# Side-chain substitutions in a minibinder against a Rhodococcus receiver domain protein

A helical glycine, its backbone unshielded by any side chain, lay among leucines at the site studied here, with a cluster of aspartates near the start of the same helix. The target was a cyclic-phosphate processing receiver domain-containing protein from Rhodococcus, and the binder was an 83-residue minibinder that faced this helix with its β-strands. All structures and binding effects were computed, and none was measured.

Target sequence: MLFVDDERPAPDGWALAVDVDDAKLVIAGQILLRDPVAALSLDHDLGYSDTIMPLLIWMRDNEFWPKELYIHTANEDGEEAMLGFIRANAPAGVLRGYGCNFWGTGPDTVIRTWEPRNSR

Starting binder: RRVRIQLEPPLRSFTLESPDGETLLAVIGRLLDDDGEPSDEPAFAFVFPDGSAAVLLDGRIVDARMANDADPLDPDAVIEAEV

In silico complex, binder last:
Amino acid sequence: MLFVDDERPAPDGWALAVDVDDAKLVIAGQILLRDPVAALSLDHDLGYSDTIMPLLIWMRDNEFWPKELYIHTANEDGEEAMLGFIRANAPAGVLRGYGCNFWGTGPDTVIRTWEPRNSR
Amino acid sequence: RRVRIQLEPPLRSFTLESPDGETLLAVIGRLLDDDGEPSDEPAFAFVFPDGSAAVLLDGRIVDARMANDADPLDPDAVIEAEV
């Protein structure tokens, strides 16, 4: 499980990547180990002016999608951009939830999915 | 086309593990220019304990190999891949 955030600590049991390059290294390396990252949780803002969007583009271009993808950002415009990108590009069922408090930091933790019907 | 990556000193490295205990050295190394000189351009490389390798080039995972007989941790270690 991989948690990508430059400020927040990872939840218990999650590995931490602090930028896009760290995340790429872990994602690609675990594919080579035949143990692909099963769950990935993304913040939008990664410090200074860096965002998560290059990682999403890289994942689309290489078809490296985890089984489960989560968004944990407080940036509402960033969240909307990520949701739109994932809806347009990711396989059905990949996005499992979003919200800045998704990982148990507040009462607004909600699991939402993109699949309205059974996965194929 | 052939790309070569100098692994030591790495810009950054991790040791990754699988549940089966298999390990992988993941490295952000330096891309070598046409003259064989390390540049500041980062390149992502992966080395298994048996010496087999892969690189991440232009978003793609590409099979690679040690270009020399050096140990992956040697200052002279170079990985090469054909794109």

Each candidate was built on and compared with the baseline, the best design up to that point.

## 1. Val27 to Ile, Phe46 to Tyr

Introducing Val27 to Ile and Phe46 to Tyr left predicted affinity about unchanged, and neither was kept. Tyr46 added hydrogen bonds to the backbone of target Leu25 and Gly29, while residue 27 remained peripheral. Binder Ala54, Leu56 and Ile61 lost nonpolar contacts, which may have offset the gain.

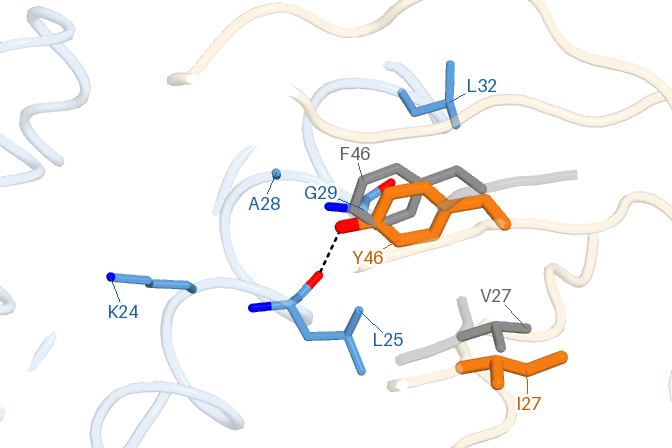
Phe46 to Tyr and Val27 to Ile near target Leu25 and Gly29, with old side chains gray, new ones orange and target residues blue. Each close-up shows one of several predicted models, with close polar atoms joined by dashes; a bond that most other predictions lack is treated as absent in the text.

## 2. Phe48 to Val, Gly59 to Met

When Phe48 to Val and Gly59 to Met were introduced, computed affinity fell. Valine could not reach target Leu32 as the phenyl ring had. Met59 kept a backbone hydrogen bond to target Asn62 and added contact with Asp61, apparently too little to compensate.

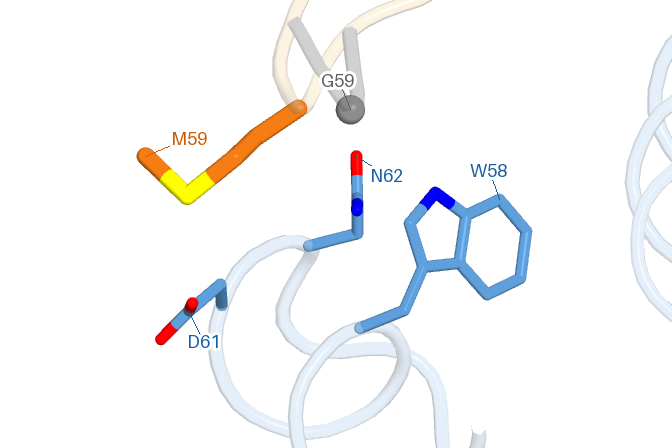
Gly59 to Met beside target Trp58, Asp61 and Asn62.

## 3. Glu22 to Trp, Ala43 to Gly, Phe46 to Tyr

With Glu22 to Trp, Ala43 to Gly and Phe46 to Tyr, binding was predicted to be tighter, and this candidate became the baseline. Trp22 laid a broad nonpolar surface against target Leu33, which glutamate had only grazed. Tyr46 again bonded to the helix backbone, Gly43 made no lasting contact, and binder Asp58 gained a backbone hydrogen bond to target Trp58. Since the earlier Tyr46 candidate had been neutral, Trp22 plausibly contributed, although it was not isolated.

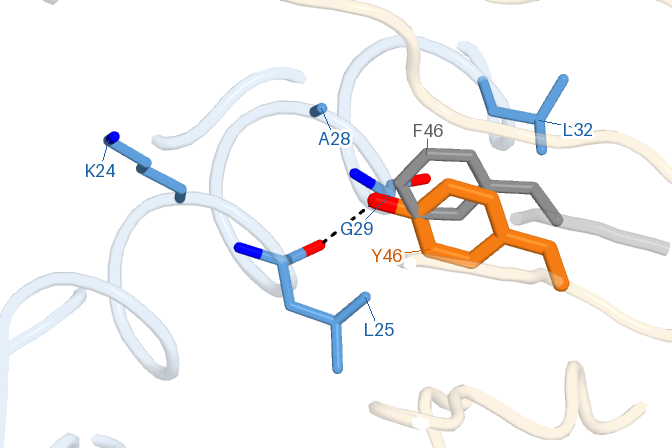
Phe46 to Tyr beside target Leu25, Gly29 and Leu32.

## 4. Leu24 to Tyr, Phe48 to Ala, Leu56 to Tyr

Swapped into the baseline, Leu24 to Tyr, Phe48 to Ala and Leu56 to Tyr severely impaired modelled binding. The original residues had met target Leu33, Leu32 and Ala28, respectively. No reliable complex emerged, so crowding by the tyrosines or a cavity at Ala48 remained conjecture.

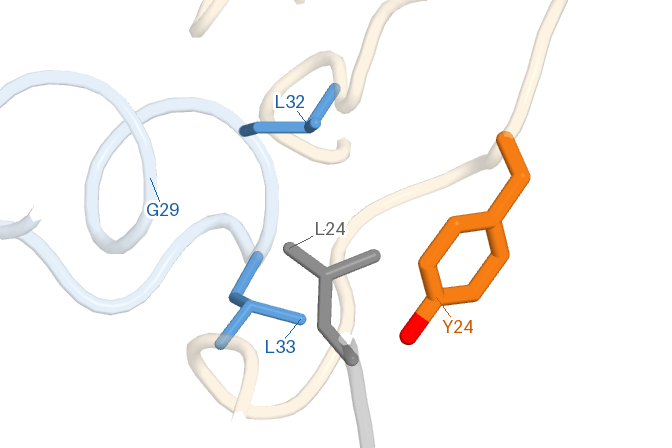
Leu24 to Tyr, laid onto the earlier design's pose, near target Gly29, Leu32 and Leu33.

## 5. Phe44 to Ile, Asp58 to Ile

Introducing Phe44 to Ile and Asp58 to Ile greatly decreased predicted affinity. Residue 44 kept target Leu25 but exchanged Asp21 for Lys24, and binder residue 58 lost its backbone bond to target Trp58. Binder Arg12, Phe14 and Tyr46 also lost packing, suggesting a wider disturbance.

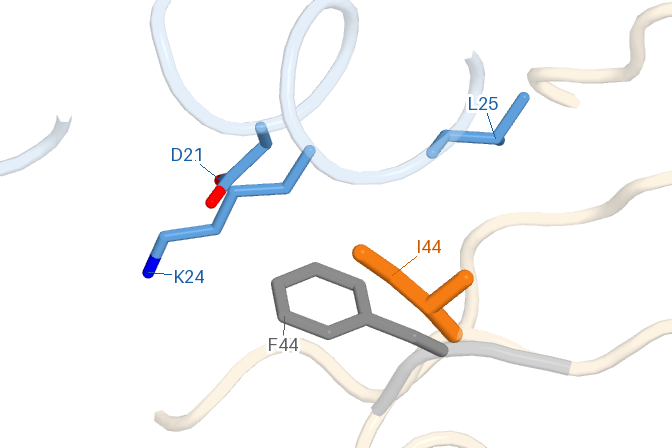
Phe44 to Ile near target Asp21, Lys24 and Leu25, with the old binder laid onto the new pose.

## 6. Glu17 to Gly, Ile61 to Thr

When the binder received Glu17 to Gly and Ile61 to Thr, expected affinity fell. Gly17 gained a backbone hydrogen bond to target Gln30 and Thr61 still met target Leu32, but binder Trp22 parted from target Leu33. A more flexible strand, or a polar group beside leucine, may have been costly.

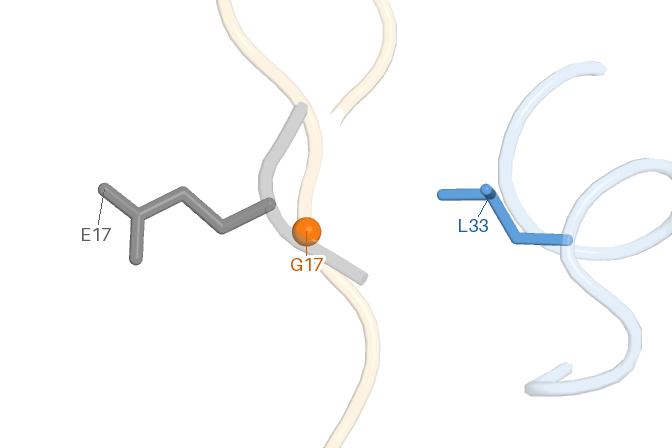
Glu17 to Gly beside target Leu33.

## 7. Pro19 to Arg, Ala45 to Phe

With Pro19 to Arg and Ala45 to Phe, binding was predicted to be looser. Arg19 added a salt bridge and a backbone hydrogen bond to target Asp35, against which proline had simply rested, while Phe45 found no stable partner. Contacts lost by binder Arg12, Trp22 and Asp58 perhaps outweighed the new ion pair.

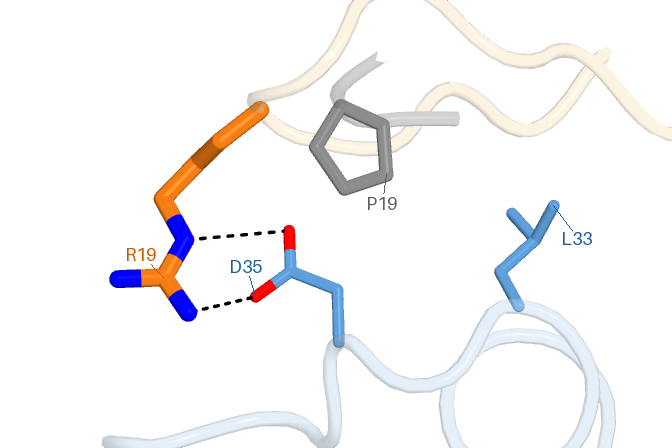
Pro19 to Arg beside target Leu33 and Asp35.

## 8. Thr23 to Arg, Tyr46 to Phe

Placed in the baseline, Thr23 to Arg and Tyr46 to Phe impaired computed binding. Phe46 still covered the helix but lacked the hydroxyl that had bonded to its backbone, and Arg23 only brushed target Leu33. This suggested that the hydroxyl was useful here, though binder Trp22 and Asp58 also lost contacts.

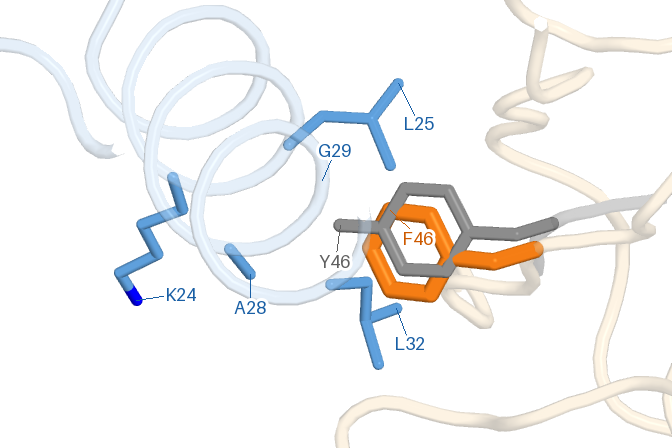
Tyr46 to Phe beside target Leu25, Ala28 and Gly29.

## 9. Phe14 to Tyr, Ile28 to Arg

Introducing Phe14 to Tyr and Ile28 to Arg increased predicted affinity, and both were carried forward. Ile28 had lain against target Asp21 and Leu25, whereas Arg28 formed salt bridges with target Asp19, Asp21 and Asp22, its positive guanidinium group complementing the acidic cluster. Tyr14 retained the ring's contacts with target Asp22, Leu25 and Val26 and added a hydrogen bond to the backbone of target Leu16. Either substitution, or both, could have produced the gain.

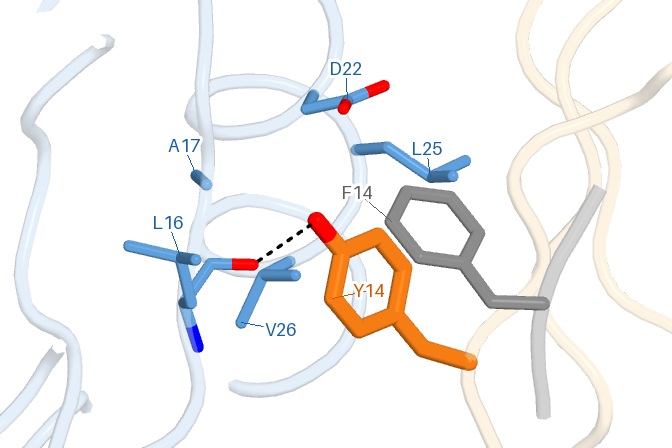
Phe14 to Tyr beside target Leu16, Asp22 and Val26.

## 10. Tyr46 to Ser, Phe48 to Val

When Tyr46 to Ser and Phe48 to Val were introduced, computed affinity fell steeply. The rings had together covered the target helix from Leu25 to Leu32. Small side chains presumably left that surface bare, but the binder could not be placed reliably.

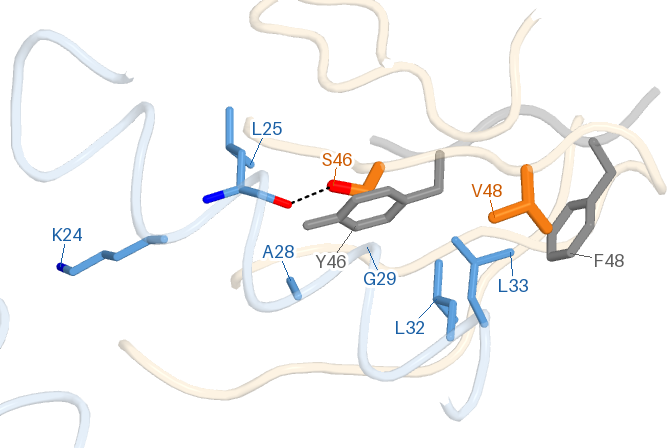
Tyr46 to Ser and Phe48 to Val near target Leu25, Gly29 and Leu32.

## 11. Pro19 to Ser, Tyr46 to Trp

With Pro19 to Ser and Tyr46 to Trp, binding was expected to be much looser. Trp46 kept the backbone bond to target Leu25 but not that to Gly29, and Ser19 traded packing against target Asp35 for a backbone hydrogen bond. Contacts also changed at binder Tyr14 and Trp22, so the larger indole may have displaced the sheet.

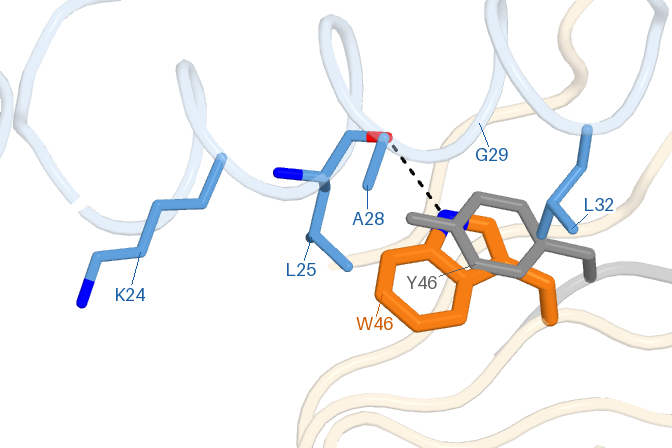
Tyr46 to Trp beside target Leu25, Gly29 and Leu32.

## 12. Tyr14 to Phe, Arg28 to Leu

Swapped into the baseline, Tyr14 to Phe and Arg28 to Leu weakened modelled binding. Phe14 preserved the ring's packing and Leu28 still touched target Asp21, but the salt bridges and the bond to target Leu16 disappeared. This supported the joint value of those polar interactions without separating them.

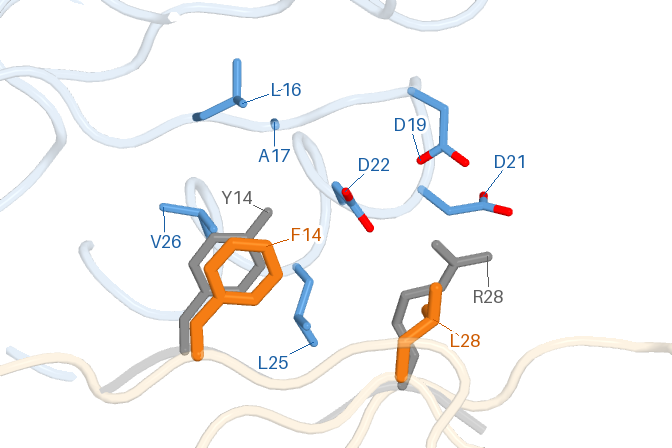
Tyr14 to Phe and Arg28 to Leu near target Leu16, Asp19, Asp21 and Asp22.

## 13. Phe44 to Tyr, Asp58 to Asn

Introducing Phe44 to Tyr and Asp58 to Asn increased predicted affinity, giving a new baseline. Tyr44 stayed against target Asp21, Lys24 and Leu25 and added a hydrogen bond to Asp21, although binder Arg12 lost its salt bridge to target Asp19. Residue 58 still only skimmed target Asn62. The hydroxyl offered the more visible explanation, but removing a negative charge near an acidic target may also have helped.

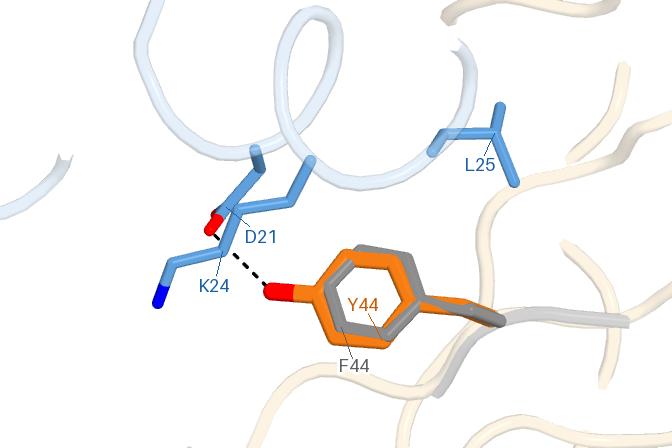
Phe44 to Tyr beside target Asp21, Lys24 and Leu25.

## 14. Leu16 to Phe, Arg28 to Ala, Tyr46 to Phe

When the binder received Leu16 to Phe, Arg28 to Ala and Tyr46 to Phe, computed affinity dropped sharply. No dependable arrangement was found. The missing charge and hydroxyl were plausible causes, as was added bulk where binder Leu16 had met target Gly29.

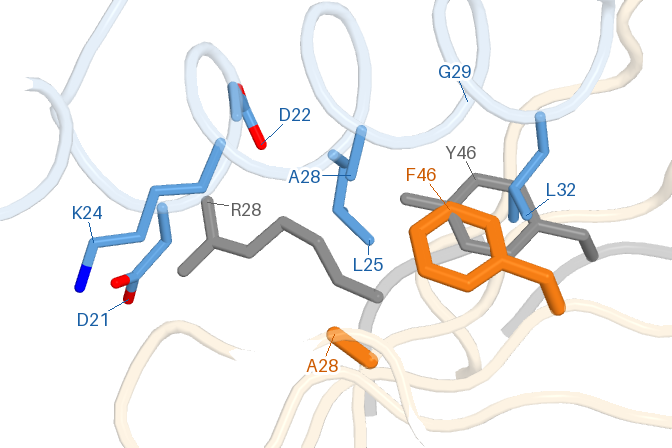
Tyr46 to Phe and Arg28 to Ala near target Asp21, Asp22 and Gly29.

## 15. Pro19 to Asp, Arg28 to Thr, Tyr44 to Gln

With Pro19 to Asp, Arg28 to Thr and Tyr44 to Gln, binding was predicted to be far looser. Asp19 of the binder made a backbone bond to target Asp35 but brought like charges together. Thr28 abandoned the salt bridges, and Gln44, though bonded to the backbone of target Asp21, retained packing only with Leu25. Each change could have contributed.

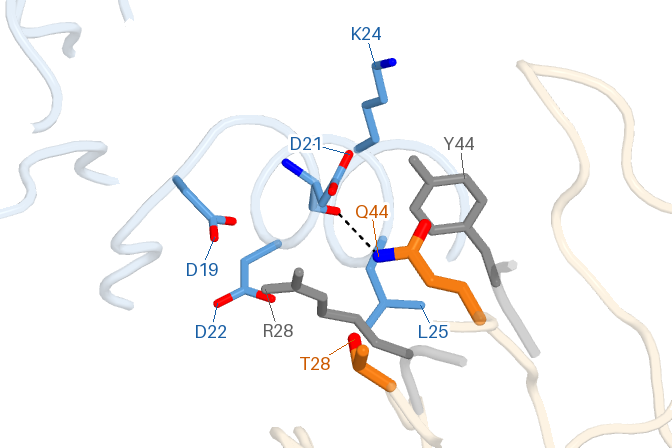
Tyr44 to Gln and Arg28 to Thr near target Asp19, Asp21, Asp22 and Leu25.

## 16. Glu17 to Leu, Leu24 to Ala, Pro42 to Val

Placed in the baseline, Glu17 to Leu, Leu24 to Ala and Pro42 to Val strongly impaired modelled binding. Ala24 kept target Leu33 but no longer reached Leu32, Leu17 remained marginal, and Val42 met target Asp21 as proline had. These modest contact changes did not readily explain so large a loss.

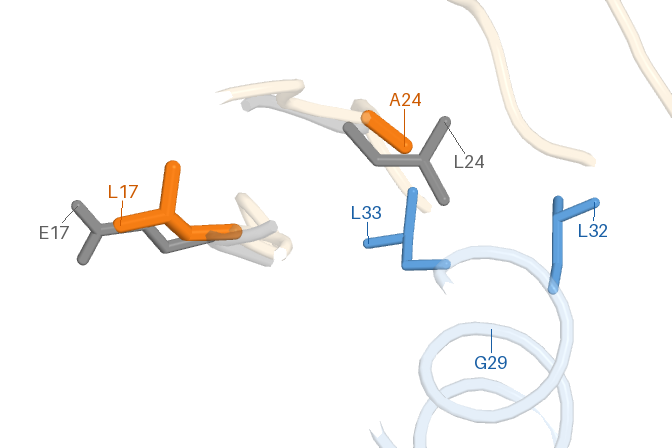
Leu24 to Ala and Glu17 to Leu near target Gly29, Leu32 and Leu33.

## 17. Ala26 to Val, Tyr46 to Gln

Introducing Ala26 to Val and Tyr46 to Gln greatly decreased predicted affinity. The complex was too uncertain for contacts to be assigned. Glutamine offered hydrogen bonding without a flat ring to cover the helix, and valine may have crowded target Leu25, where alanine had fitted.

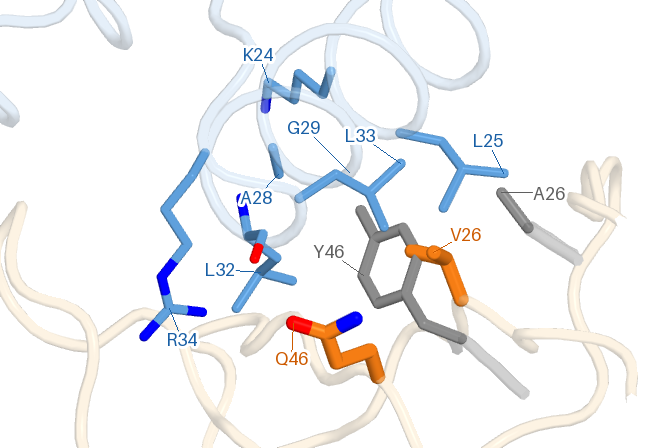
Tyr46 to Gln and Ala26 to Val near target Leu25, Gly29 and Leu32.

## 18. Tyr14 to Lys, Tyr44 to Gln

When Tyr14 to Lys and Tyr44 to Gln were introduced, computed affinity fell steeply. Lys14 paired with target Asp22, but binder Arg12 lost its own bridge to that residue. Position 14 also gave up target Leu16 and Leu25, while Gln44 retained only target Leu25. One salt bridge had apparently replaced another at the expense of aromatic packing.

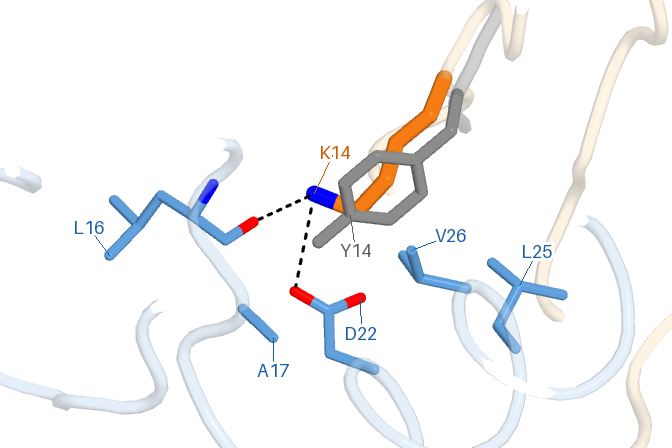
Tyr14 to Lys beside target Leu16, Asp22 and Val26.

## The resulting design and the preferences of the site

Candidate 13 was the best design overall, with a confidently modelled interface and far better predicted binding than the start. It carried Phe14 to Tyr, Glu22 to Trp, Ile28 to Arg, Ala43 to Gly, Phe44 to Tyr, Phe46 to Tyr and Asp58 to Asn.

Final binder: RRVRIQLEPPLRSYTLESPDGWTLLAVRGRLLDDDGEPSDEPGYAYVFPDGSAAVLLNGRIVDARMANDADPLDPDAVIEAEV

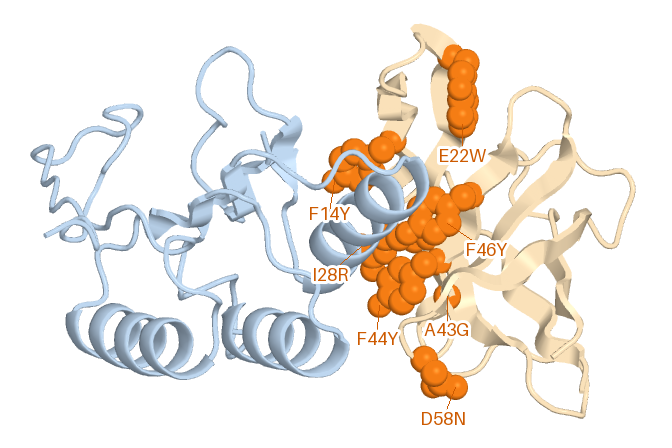
The final complex, with the target pale blue, the binder pale orange and side chains differing from the start as orange spheres.

Because substitutions were always combined, the preferences at single positions remained inferences. The predictions favored tyrosine at binder positions 14, 44 and 46, where rings surrounded target Leu25 and hydroxyls could reach, respectively, the target's Leu16 backbone, Asp21, and the backbone of Leu25 and Gly29. They also favored arginine at position 28, facing the aspartate cluster alongside binder Arg12, and large nonpolar side chains at positions 22, 24, 48 and 61 around target Leu32 and Leu33.

The changes to avoid, on these predictions, were replacing interface rings with smaller or flexible side chains, enlarging position 46 to tryptophan, trimming the nonpolar cover of target Leu32, and removing the charge at position 28. Every candidate that replaced binder Pro19 also fared worse. New polar interactions were favored chiefly where the surrounding packing was largely preserved.